Nanobody substitutions against a DUF1735 domain protein

The target, a DUF1735 domain-containing protein from Flavobacteriia: MKKTFLFLLLILAFISACEKDDFCLQNPVTPRLVITFFDDTNRETPKKVQRFSLIAEGVVDSLFTNISTLDSVAIPLNPNALETKYTLKKNTVNGATVDNEIATFTITYDTEQEYVSRSCGYKVIFKNVAFSADANTWITEFTPTTLTTIDNQNSAHVQIFH

The starting nanobody: QVQLQESGGGLVQPGGSLRLSCAASGSISNIFAIGWYRQVPGKERELVATIIHGTKPAFADSARGRFTISRGNAKNTVYLQMNNLKPEDTAVYYCWSFDVGHSFSATWGQGTQVTVSS

Predicted structure:
């Protein structure tokens, strides 16, 4: 009886420990849009953006401001909307507010929840993705203009030449 | 939702140092950026330093070389080390984060006052 009761207690402890298979080993993070920047006159040469600033429209505050070390960014898309719009600035003169070169870059898409696993739940992926830029003074071209799916961020999605 | 609590502000003489701390709590599973802004009354908030996931820390020109930003071993704490402080560094310093998981929005701390004065 005492040994049987102790054995049952050990089994109950085991069952409780086995419930901890809820760890998500995959990062179920909604993928970011990876943009790479290249020199327009030498299109295989990465080109850092001088004093780069990124502002998401509909969001009160800048994501980051006046960063000069980037020739690649991974930026979020809004999973609760069918559009994300960014103001991209480069500042070649005297700081963030004077003589900035400004471009508005728009990403449109459908969203789809993708099941990952019981422990990870769902992530949002983006389908039927289209890119556009308003008239601007610094983005010469970008490619591609559409993508079928963004479901990971393992490689660049869009190249911007400037 | 993410909640941010700053500490470490105060009064310091020119040339002195302060270390600000920001503790993040709540739903912190998908923070894209975390860092520090400052605001002088009547002026817009300005970036001081930021950590953006997947990049090296970035600094405003006024802070470069004097300030450093780091994460604590406790994954939910960010520090701003401010050295060689000047009167023009006097401001309210805000911890700031951008969450992309739940709300696609910024969260601000309540702010901590830094005063550099003799």
């Amino acid at each position: 009886m005492k040994k049987t009761f102790l054995f049952l207690l050990l089994i109950l402890a085991f069952i409780s420990a086995c419930e901890k298979d809820d760890f998500c080993l995959q990062n179920p993070v909604t993928p970011r849009l990876v943009i790479t920047f290249f020199d327009d006159t030498n299109r295989e040469t990465p080109k850092k953006v001088q004093r780069f600033s990124l502002i998401a429209e509909g969001v009160v505050d800048s994501l980051f401001t006046n960063i000069s070390t980037l020739d690649s960014v991974a930026i979020p898309l809004n999973p609760n909307a069918l559009e994300t719009k960014y103001t991209l600035k480069k500042n070649t003169v005297n700081g963030a507010t004077v003589d900035n070169e400004i471009a508005t870059f728009t990403i449109t898409y459908d969203t789809e929840q993708e099941y990952v696993s019981r422990s990870c739940g769902y992530k949002v992926i983006f389908k039927n993705v289209a890119f556009s830029a308003d008239a601007n003074t610094w983005i010469t071209e970008f490619t591609p203009t559409t993508l079928t799916t963004i479901d990971n961020q393992n490689s660049a999605h869009v190249q911007i030449f400037h | 939702q993410v909640q941010l609590q700053e500490s470490g502000g105060g009064l310091v003489q020119p040339g002195g140092s302060l270390r600000l701390s920001c503790a993040a709590s709540g739903s912190i599973s998908n923070i894209f950026a975390i860092g520090w802004y400052r605001q002088v009354p009547g002026k817009e908030r300005e970036l001081v330093a930021t950590i953006i996931h997947g990049t090296k820390p970035a600094f405003a020109d006024s802070a470069r070389g004097r300030f450093t930003i780091s994460r604590g071993n406790a994954k939910n704490t960010v520090y701003l080390q401010m050295n060689n402080l000047k009167p023009e560094d006097t401001a309210v310093y805000y911890c700031w984060s951008f969450d992309v998981g739940h709300s696609f929005s910024a969260t601000w701390g309540q702010g901590t006052q830094v005063t550099v004065s003799s």

The site combines hydrophobic target strand residues, including Leu63, Phe64 and Ile67, with loops carrying Arg32, Asp61 and the stretch from Pro76 to Asn80. The nanobody meets it with all three CDR loops and some framework. Nanobody numbering is sequential, not a standard antibody scheme. Every structure and binding effect here is a computed estimate, and nothing has been measured.

Each variant makes substitutions in the current lead, initially the starting nanobody, and is compared with it. The lead changes only where stated.

In CDR3, Val100 rests on target Pro76, and the His102 backbone hydrogen-bonds to target Asn80. Is Val100 to Trp with His102 to Tyr predicted to enhance affinity, reduce it or be neutral?

Result: Affinity-reducing, by prediction. The variant cannot be placed confidently on the target. The larger rings may crowd these loops, but no contacts are available to confirm that.

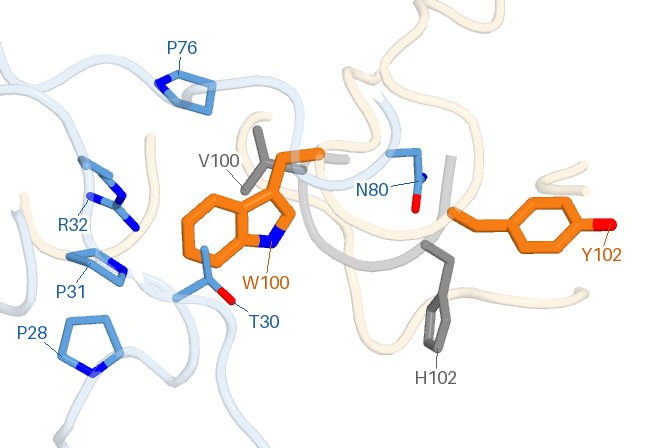
Val100 to Trp and His102 to Tyr near target Pro76 and Asn80, with old side chains gray, new ones orange and target residues blue. Dashes in these pictures mark polar contacts in a single prediction; only those that persist from model to model count as bonds in the text.

Phe32 in CDR1 touches target Arg32, Leu63, Phe64 and Pro76, while Phe98 in CDR3 covers target Val59 and Leu63. With Phe32 to Leu and Phe98 to Trp, is the variant expected to bind less well than the current lead?

Result: Yes, less well. No reliable binding position emerges, so either the lost ring at 32 or the added bulk at 98 could be responsible.

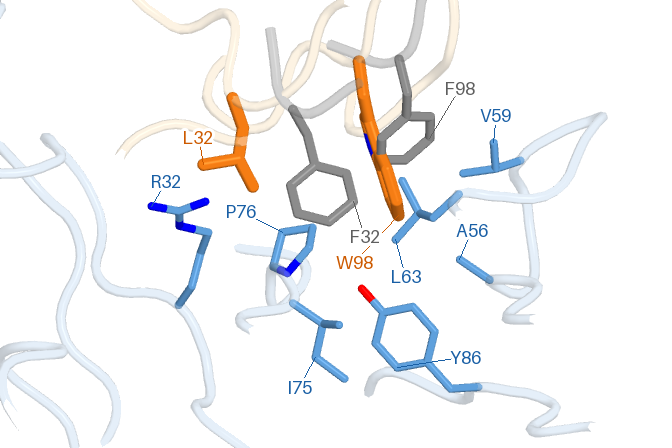
Phe98 to Trp and Phe32 to Leu near target Arg32, Val59, Leu63 and Pro76.

Phe104 in CDR3 lies against target Pro76, Leu77, Asn78 and Thr84. Does Phe104 to Val, with Phe32 to Met at the Leu63 and Phe64 patch of the target, reduce predicted binding?

Result: Yes, greatly. The placement is again uncertain. Removing both aromatic rings plausibly leaves too little surface to anchor the nanobody.

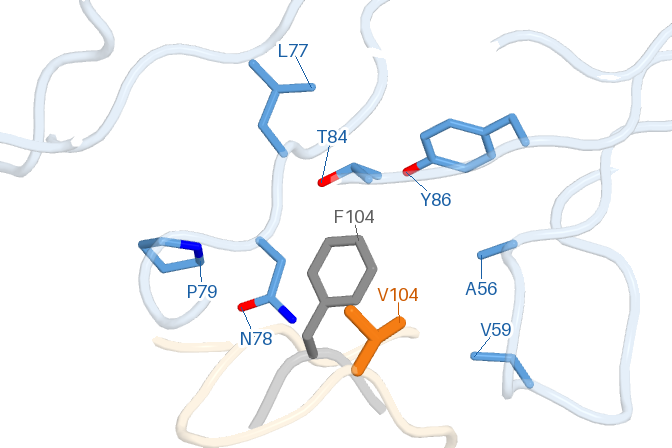
Phe104 to Val near target Leu77, Asn78 and Thr84.

Could Phe32 to Trp and Phe104 to Trp, at those same contacts on either side of target Pro76, weaken the interaction?

Result: Unlikely; it should strengthen it greatly, and this variant becomes the current lead. Trp32 keeps the old contacts, reaches target Leu54 and Ile75, and hydrogen-bonds to the target Ala74 backbone. Trp104 keeps its predecessor's partners. The nanobody shifts, and its Thr55 and Lys56 gain hydrogen bonds to the target backbone. Tryptophan's broad ring and NH donor probably suit this site, though the substitutions share the credit.

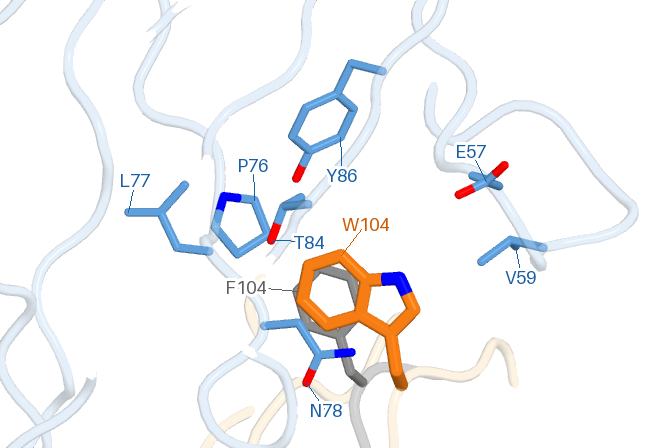
Phe104 to Trp near target Pro76, Leu77, Asn78 and Thr84.

Trp32 now spans the target's hydrophobic patch, and Trp96 in CDR3 leans on target Leu63. Judge Trp32 to Val with Trp96 to Leu: does predicted binding drop?

Result: Yes, steeply. Val32 retains only target Arg32 and Pro76, and Leu96 merely grazes target Asp61 and Ser62. The smaller side chains apparently leave target Leu63 less well covered.

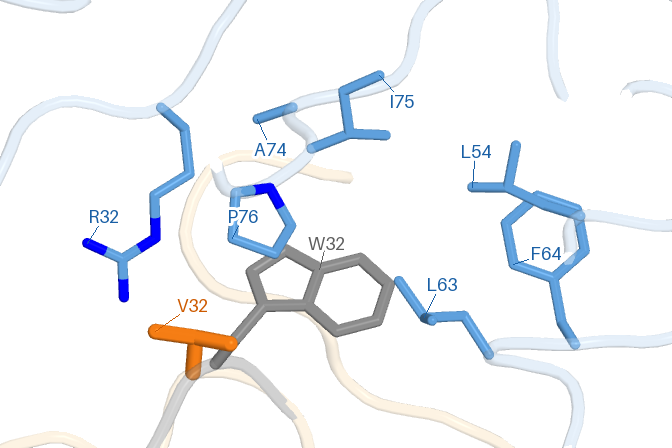
Trp32 to Val near target Leu54, Leu63, Phe64 and Pro76.

Thr55 in CDR2 touches target Leu70 and Val73 and bonds to the target Ala74 backbone, while Trp104 lies along target Pro76 to Asn78. How should Thr55 to Tyr with Trp104 to His be classified?

Result: Strongly affinity-reducing, as modelled, with no trustworthy placement. Tyrosine may be too long for threonine's niche, and histidine offers a smaller, more polar ring than tryptophan.

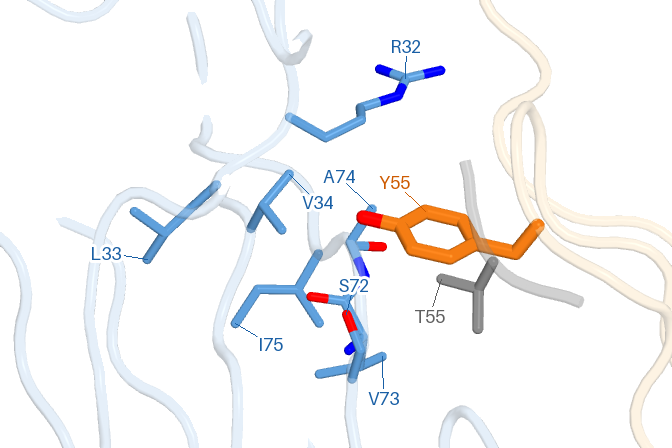
Thr55 to Tyr, laid onto the earlier design's pose, near target Ser72, Val73 and Ala74.

Gly54 in CDR2 skims target Ala74 and Gln153, and the Gly101 backbone in CDR3 bonds to target Asn80. With Gly54 to Gln and Gly101 to Ser, is the variant predicted to bind less well?

Result: Yes, far less well. Gln54 gains a hydrogen bond to target Gln153, but Ser101 loses the backbone bond, and the nanobody's His53 lets go of target Val29 and Arg32. The glycines may permit loop shapes that side chains disturb.

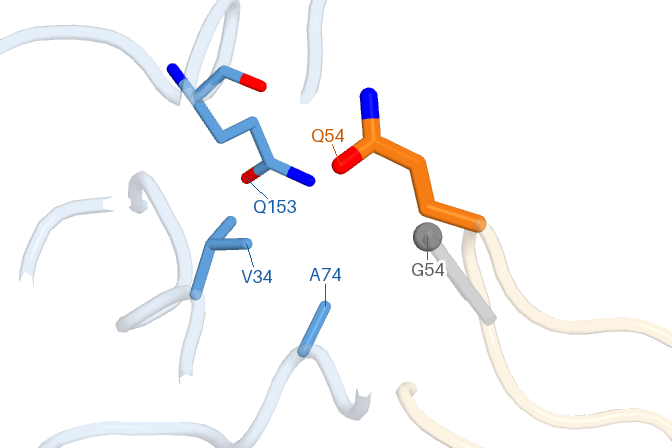
Gly54 to Gln near target Ala74 and Gln153.

His53 in CDR2 touches target Val29 and hydrogen-bonds to target Arg32, and Val100 sits on target Pro76. Does His53 to Asp with Val100 to Ala reduce predicted binding?

Result: No, it increases it, and this variant becomes the current lead. Asp53 forms a salt bridge with target Arg32, and Ala100 still reaches target Pro76. The nanobody's His102 gains a backbone bond to target Asn80, and Trp104 adds target Pro79. Charge pairing is a likely contributor, though alanine may also let CDR3 settle closer.

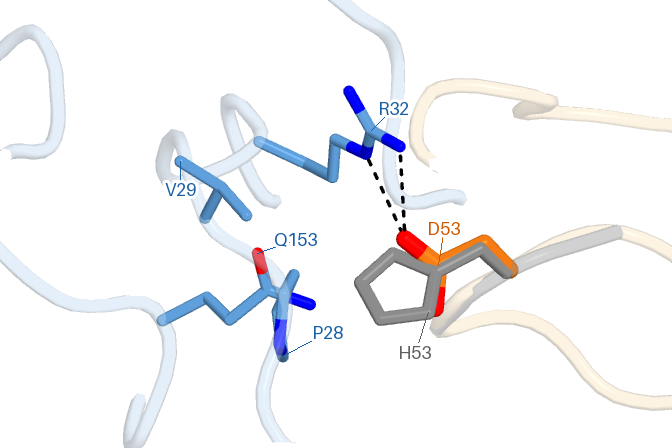
His53 to Asp near target Val29 and Arg32.

Asp53 pairs with target Arg32, and Thr55 bonds to the target Ala74 backbone. Could Asp53 to Phe with Thr55 to Val weaken the interaction?

Result: Yes, it likely weakens it. Phe53 finds no lasting partner, and Val55 only brushes target Val73 and Ala74. Valine resembles threonine in shape but lacks the hydroxyl, so the lost polar bonds are the probable cause.

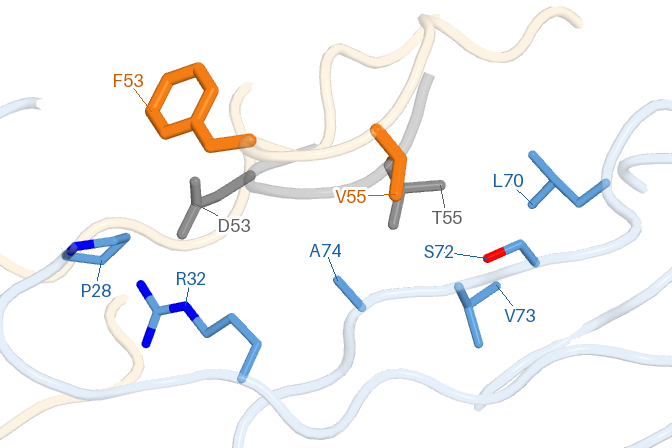
Thr55 to Val and Asp53 to Phe near target Arg32, Val73 and Ala74.

Ala100 touches target Pro76, and Trp104 covers target Pro76 through Pro79 and Thr84. Judge Ala100 to Gly with Trp104 to Leu: does modelled binding drop?

Result: Yes, sharply. Gly100 trades its proline contact for a backbone bond to target Arg32, and Leu104 keeps only target Pro76 and Asn78. Leucine seems too small to span this loop.

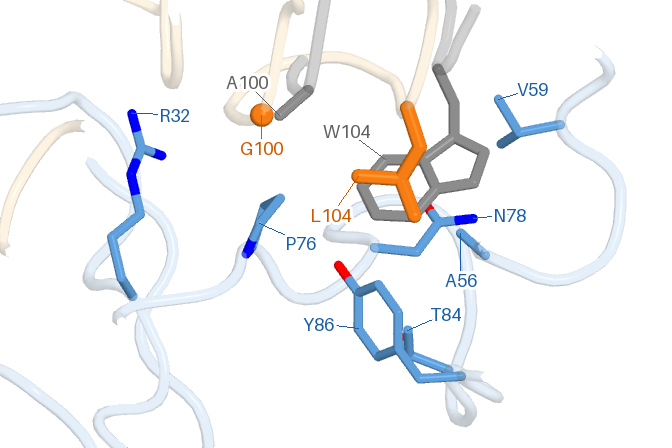
Trp104 to Leu and Ala100 to Gly near target Arg32, Pro76 and Asn78.

In CDR2, Lys56 bonds to the target Thr69 backbone and touches target Leu70, while Ala58 meets target Ile67. Which class fits Lys56 to Gln with Ala58 to Leu?

Result: Neutral, by prediction, so the lead stays. Gln56 makes no stable contact, while Leu58 reaches target Phe64, Ile67 and Leu70. The nanobody's Leu47, Ile52 and Thr55 lose contacts with those same residues, suggesting that the packing is mostly redistributed.

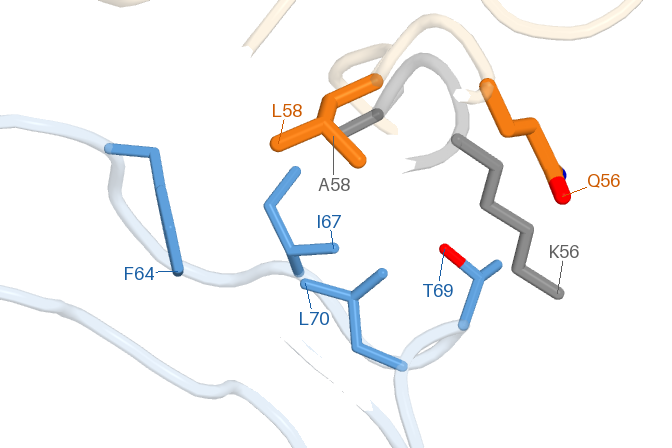
Ala58 to Leu and Lys56 to Gln near target Phe64, Ile67, Thr69 and Leu70.

Phe98 covers target Val59 and Leu63, and Ser103 in CDR3 grazes target Asn80. With Phe98 to Val and Ser103 to Ala, is the variant expected to bind less well?

Result: Yes, much less well. Val98 holds only target Leu63, Ala103 has no regular partner, and framework Tyr37 loses its bond to the target Ser62 backbone. The missing ring is the likelier cause, since serine made so little contact.

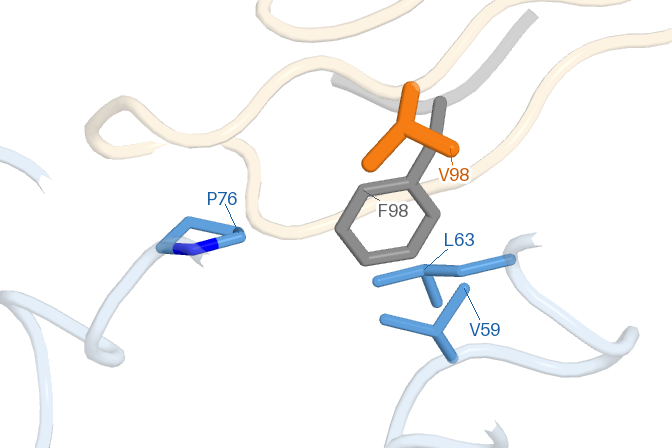
Phe98 to Val near target Val59, Leu63 and Pro76.

Trp96 rests on target Leu63 and Ala100 on target Pro76. Does Trp96 to Gly with Ala100 to Ser reduce predicted binding?

Result: Yes, it reduces it. Ser100 keeps target Pro76 and adds a hydrogen bond to target Arg32, but Gly96 loses touch with the target, and the nanobody's Tyr37 again loses its bond. The gap left by tryptophan probably outweighs the new bond.

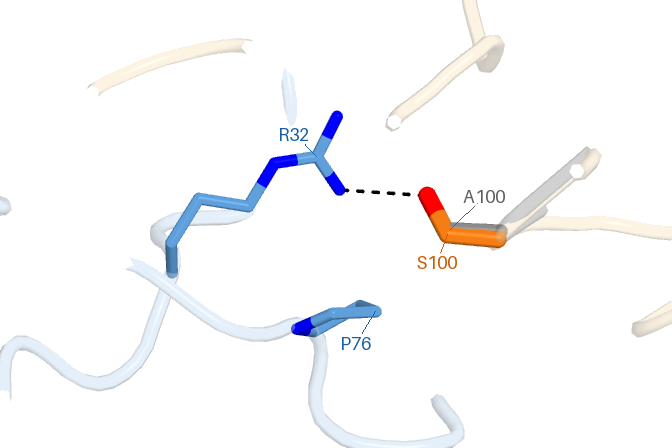
Ala100 to Ser near target Arg32 and Pro76.

Thr55 engages target Leu70, Val73 and Ala74, whereas Pro57 in CDR2 has no steady partner. Could Thr55 to Gly with Pro57 to Thr weaken the interaction?

Result: Yes, weakening is predicted. Gly55 loses threonine's contacts, Thr57 only skims target Thr69, and framework Arg64 leaves that residue. Adding glycine and removing proline may also loosen the loop.

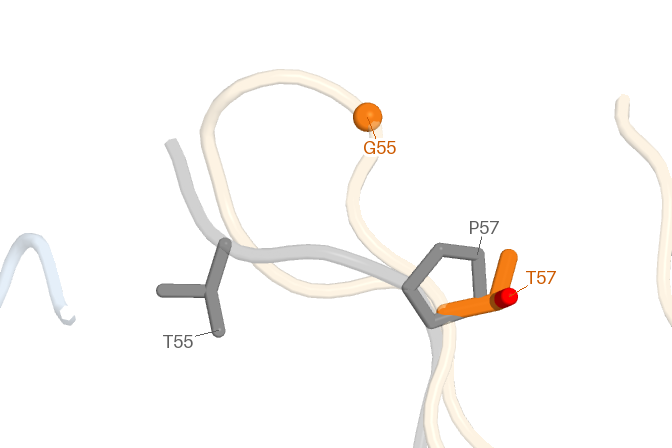
Thr55 to Gly and Pro57 to Thr, with the old binder laid onto the new pose and no target residue close enough to draw.

Asp53 makes the salt bridge to target Arg32, and Phe59 in CDR2 lightly touches target Ile67. Judge Asp53 to Glu with Phe59 to Met: does predicted binding drop?

Result: No, it holds steady, and the lead is unchanged. Glu53 preserves the salt bridge, and Met59 is as peripheral as phenylalanine was. Charge seems to matter more than length at 53.

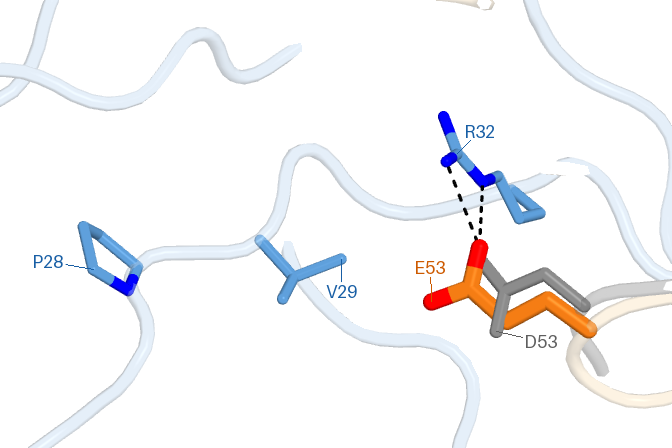
Asp53 to Glu near target Pro28, Val29 and Arg32.

Gly54 sits beside target Ala74 and Gln153, and Phe98 lies over target Val59 and Leu63. How does Gly54 to Ser with Phe98 to Val classify?

Result: Strongly affinity-reducing in the prediction. Ser54 has no stable partner, and the nanobody's Thr55 slips off target Leu70 and Val73. Val98 still touches both of phenylalanine's partners, so touching them is apparently not enough; a poorer fit there or a disturbed CDR2 could be responsible.

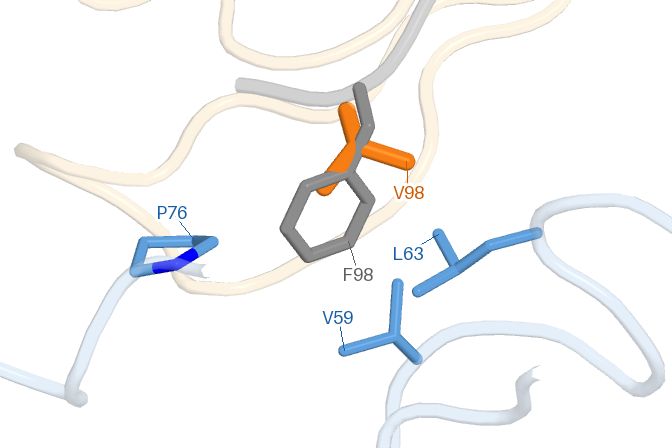
Phe98 to Val near target Val59, Leu63 and Pro76.

Thr55 bonds to the target Ala74 backbone, and Phe98 covers target Val59 and Leu63. With Thr55 to Val and Phe98 to Asp, is the variant predicted to bind less well?

Result: Yes, far less well. Val55 only brushes target Ser72, and Asp98 keeps just target Leu63. A charge against a hydrophobic surface is probably costly, on top of the lost hydrogen bond.

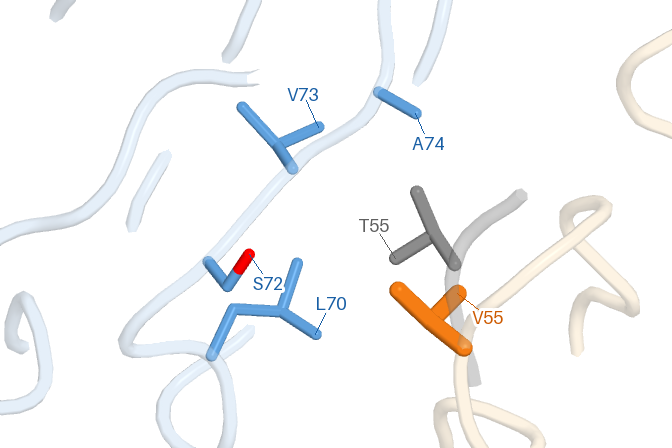
Thr55 to Val near target Leu70, Ser72, Val73 and Ala74.

Phe59 grazes target Ile67, while Phe98 sits on target Val59 and Leu63. Does Phe59 to Thr with Phe98 to Gly reduce computed binding?

Result: Yes, greatly. Thr59 keeps the faint contact, but Gly98 makes no lasting one, and the nanobody's Trp32 loses target Phe64 and its bond to target Ala74. Phe98 may therefore help seat Trp32 as well.

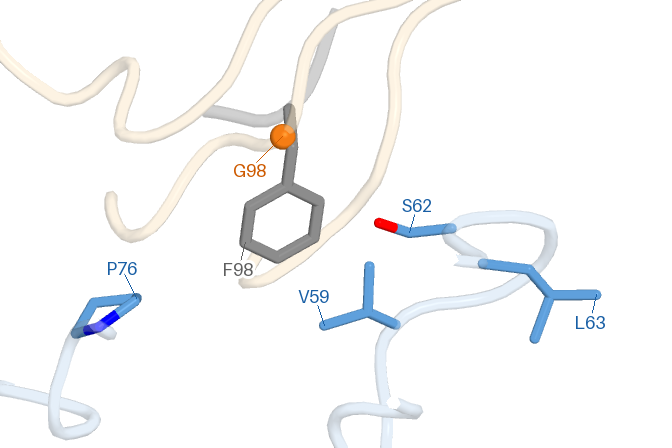
Phe98 to Gly near target Val59, Ser62, Leu63 and Pro76.

The best design overall carries Phe32 to Trp, His53 to Asp, Val100 to Ala and Phe104 to Trp. It has a confidently modelled interface and is predicted to bind far better than the starting nanobody.

Its sequence: QVQLQESGGGLVQPGGSLRLSCAASGSISNIWAIGWYRQVPGKERELVATIIDGTKPAFADSARGRFTISRGNAKNTVYLQMNNLKPEDTAVYYCWSFDAGHSWSATWGQGTQVTVSS

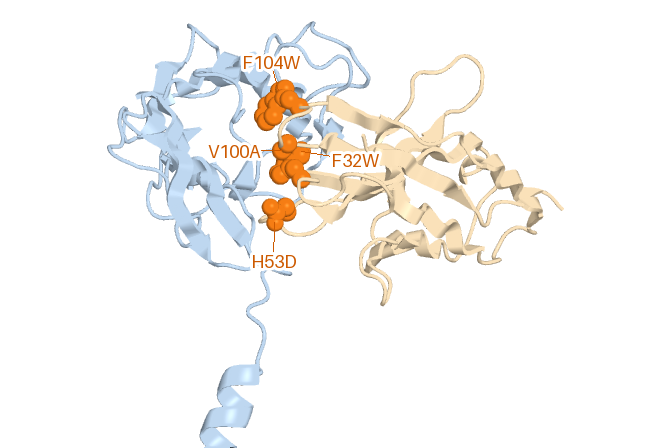
The final complex, with the target pale blue, the nanobody pale orange and side chains that differ from the start as orange spheres.

What does this target want from a binder? Because substitutions came in pairs, each position's role is an inference. The predictions favor an aromatic core: nanobody Trp32 on the patch around target Leu63 and Phe64, Trp96 and Phe98 also covering target Leu63, and Trp104 along target Pro76 to Pro79. Around it they favor Asp or Glu at nanobody position 53, facing target Arg32, Thr55 bonding to the target backbone, and a small residue such as alanine at 100. Framework Tyr37 and Trp108 add hydrogen bonds to target Ser62 and Asp61, and nanobody positions 56, 58 and 59 appear to tolerate some change.

The predictions argue against shrinking the core aromatics, placing a charge or a larger ring at 98, losing the hydroxyl at 55, or adding side chains at Gly54 and Gly101. In these models, a new contact at the edge does not make up for a disturbed core.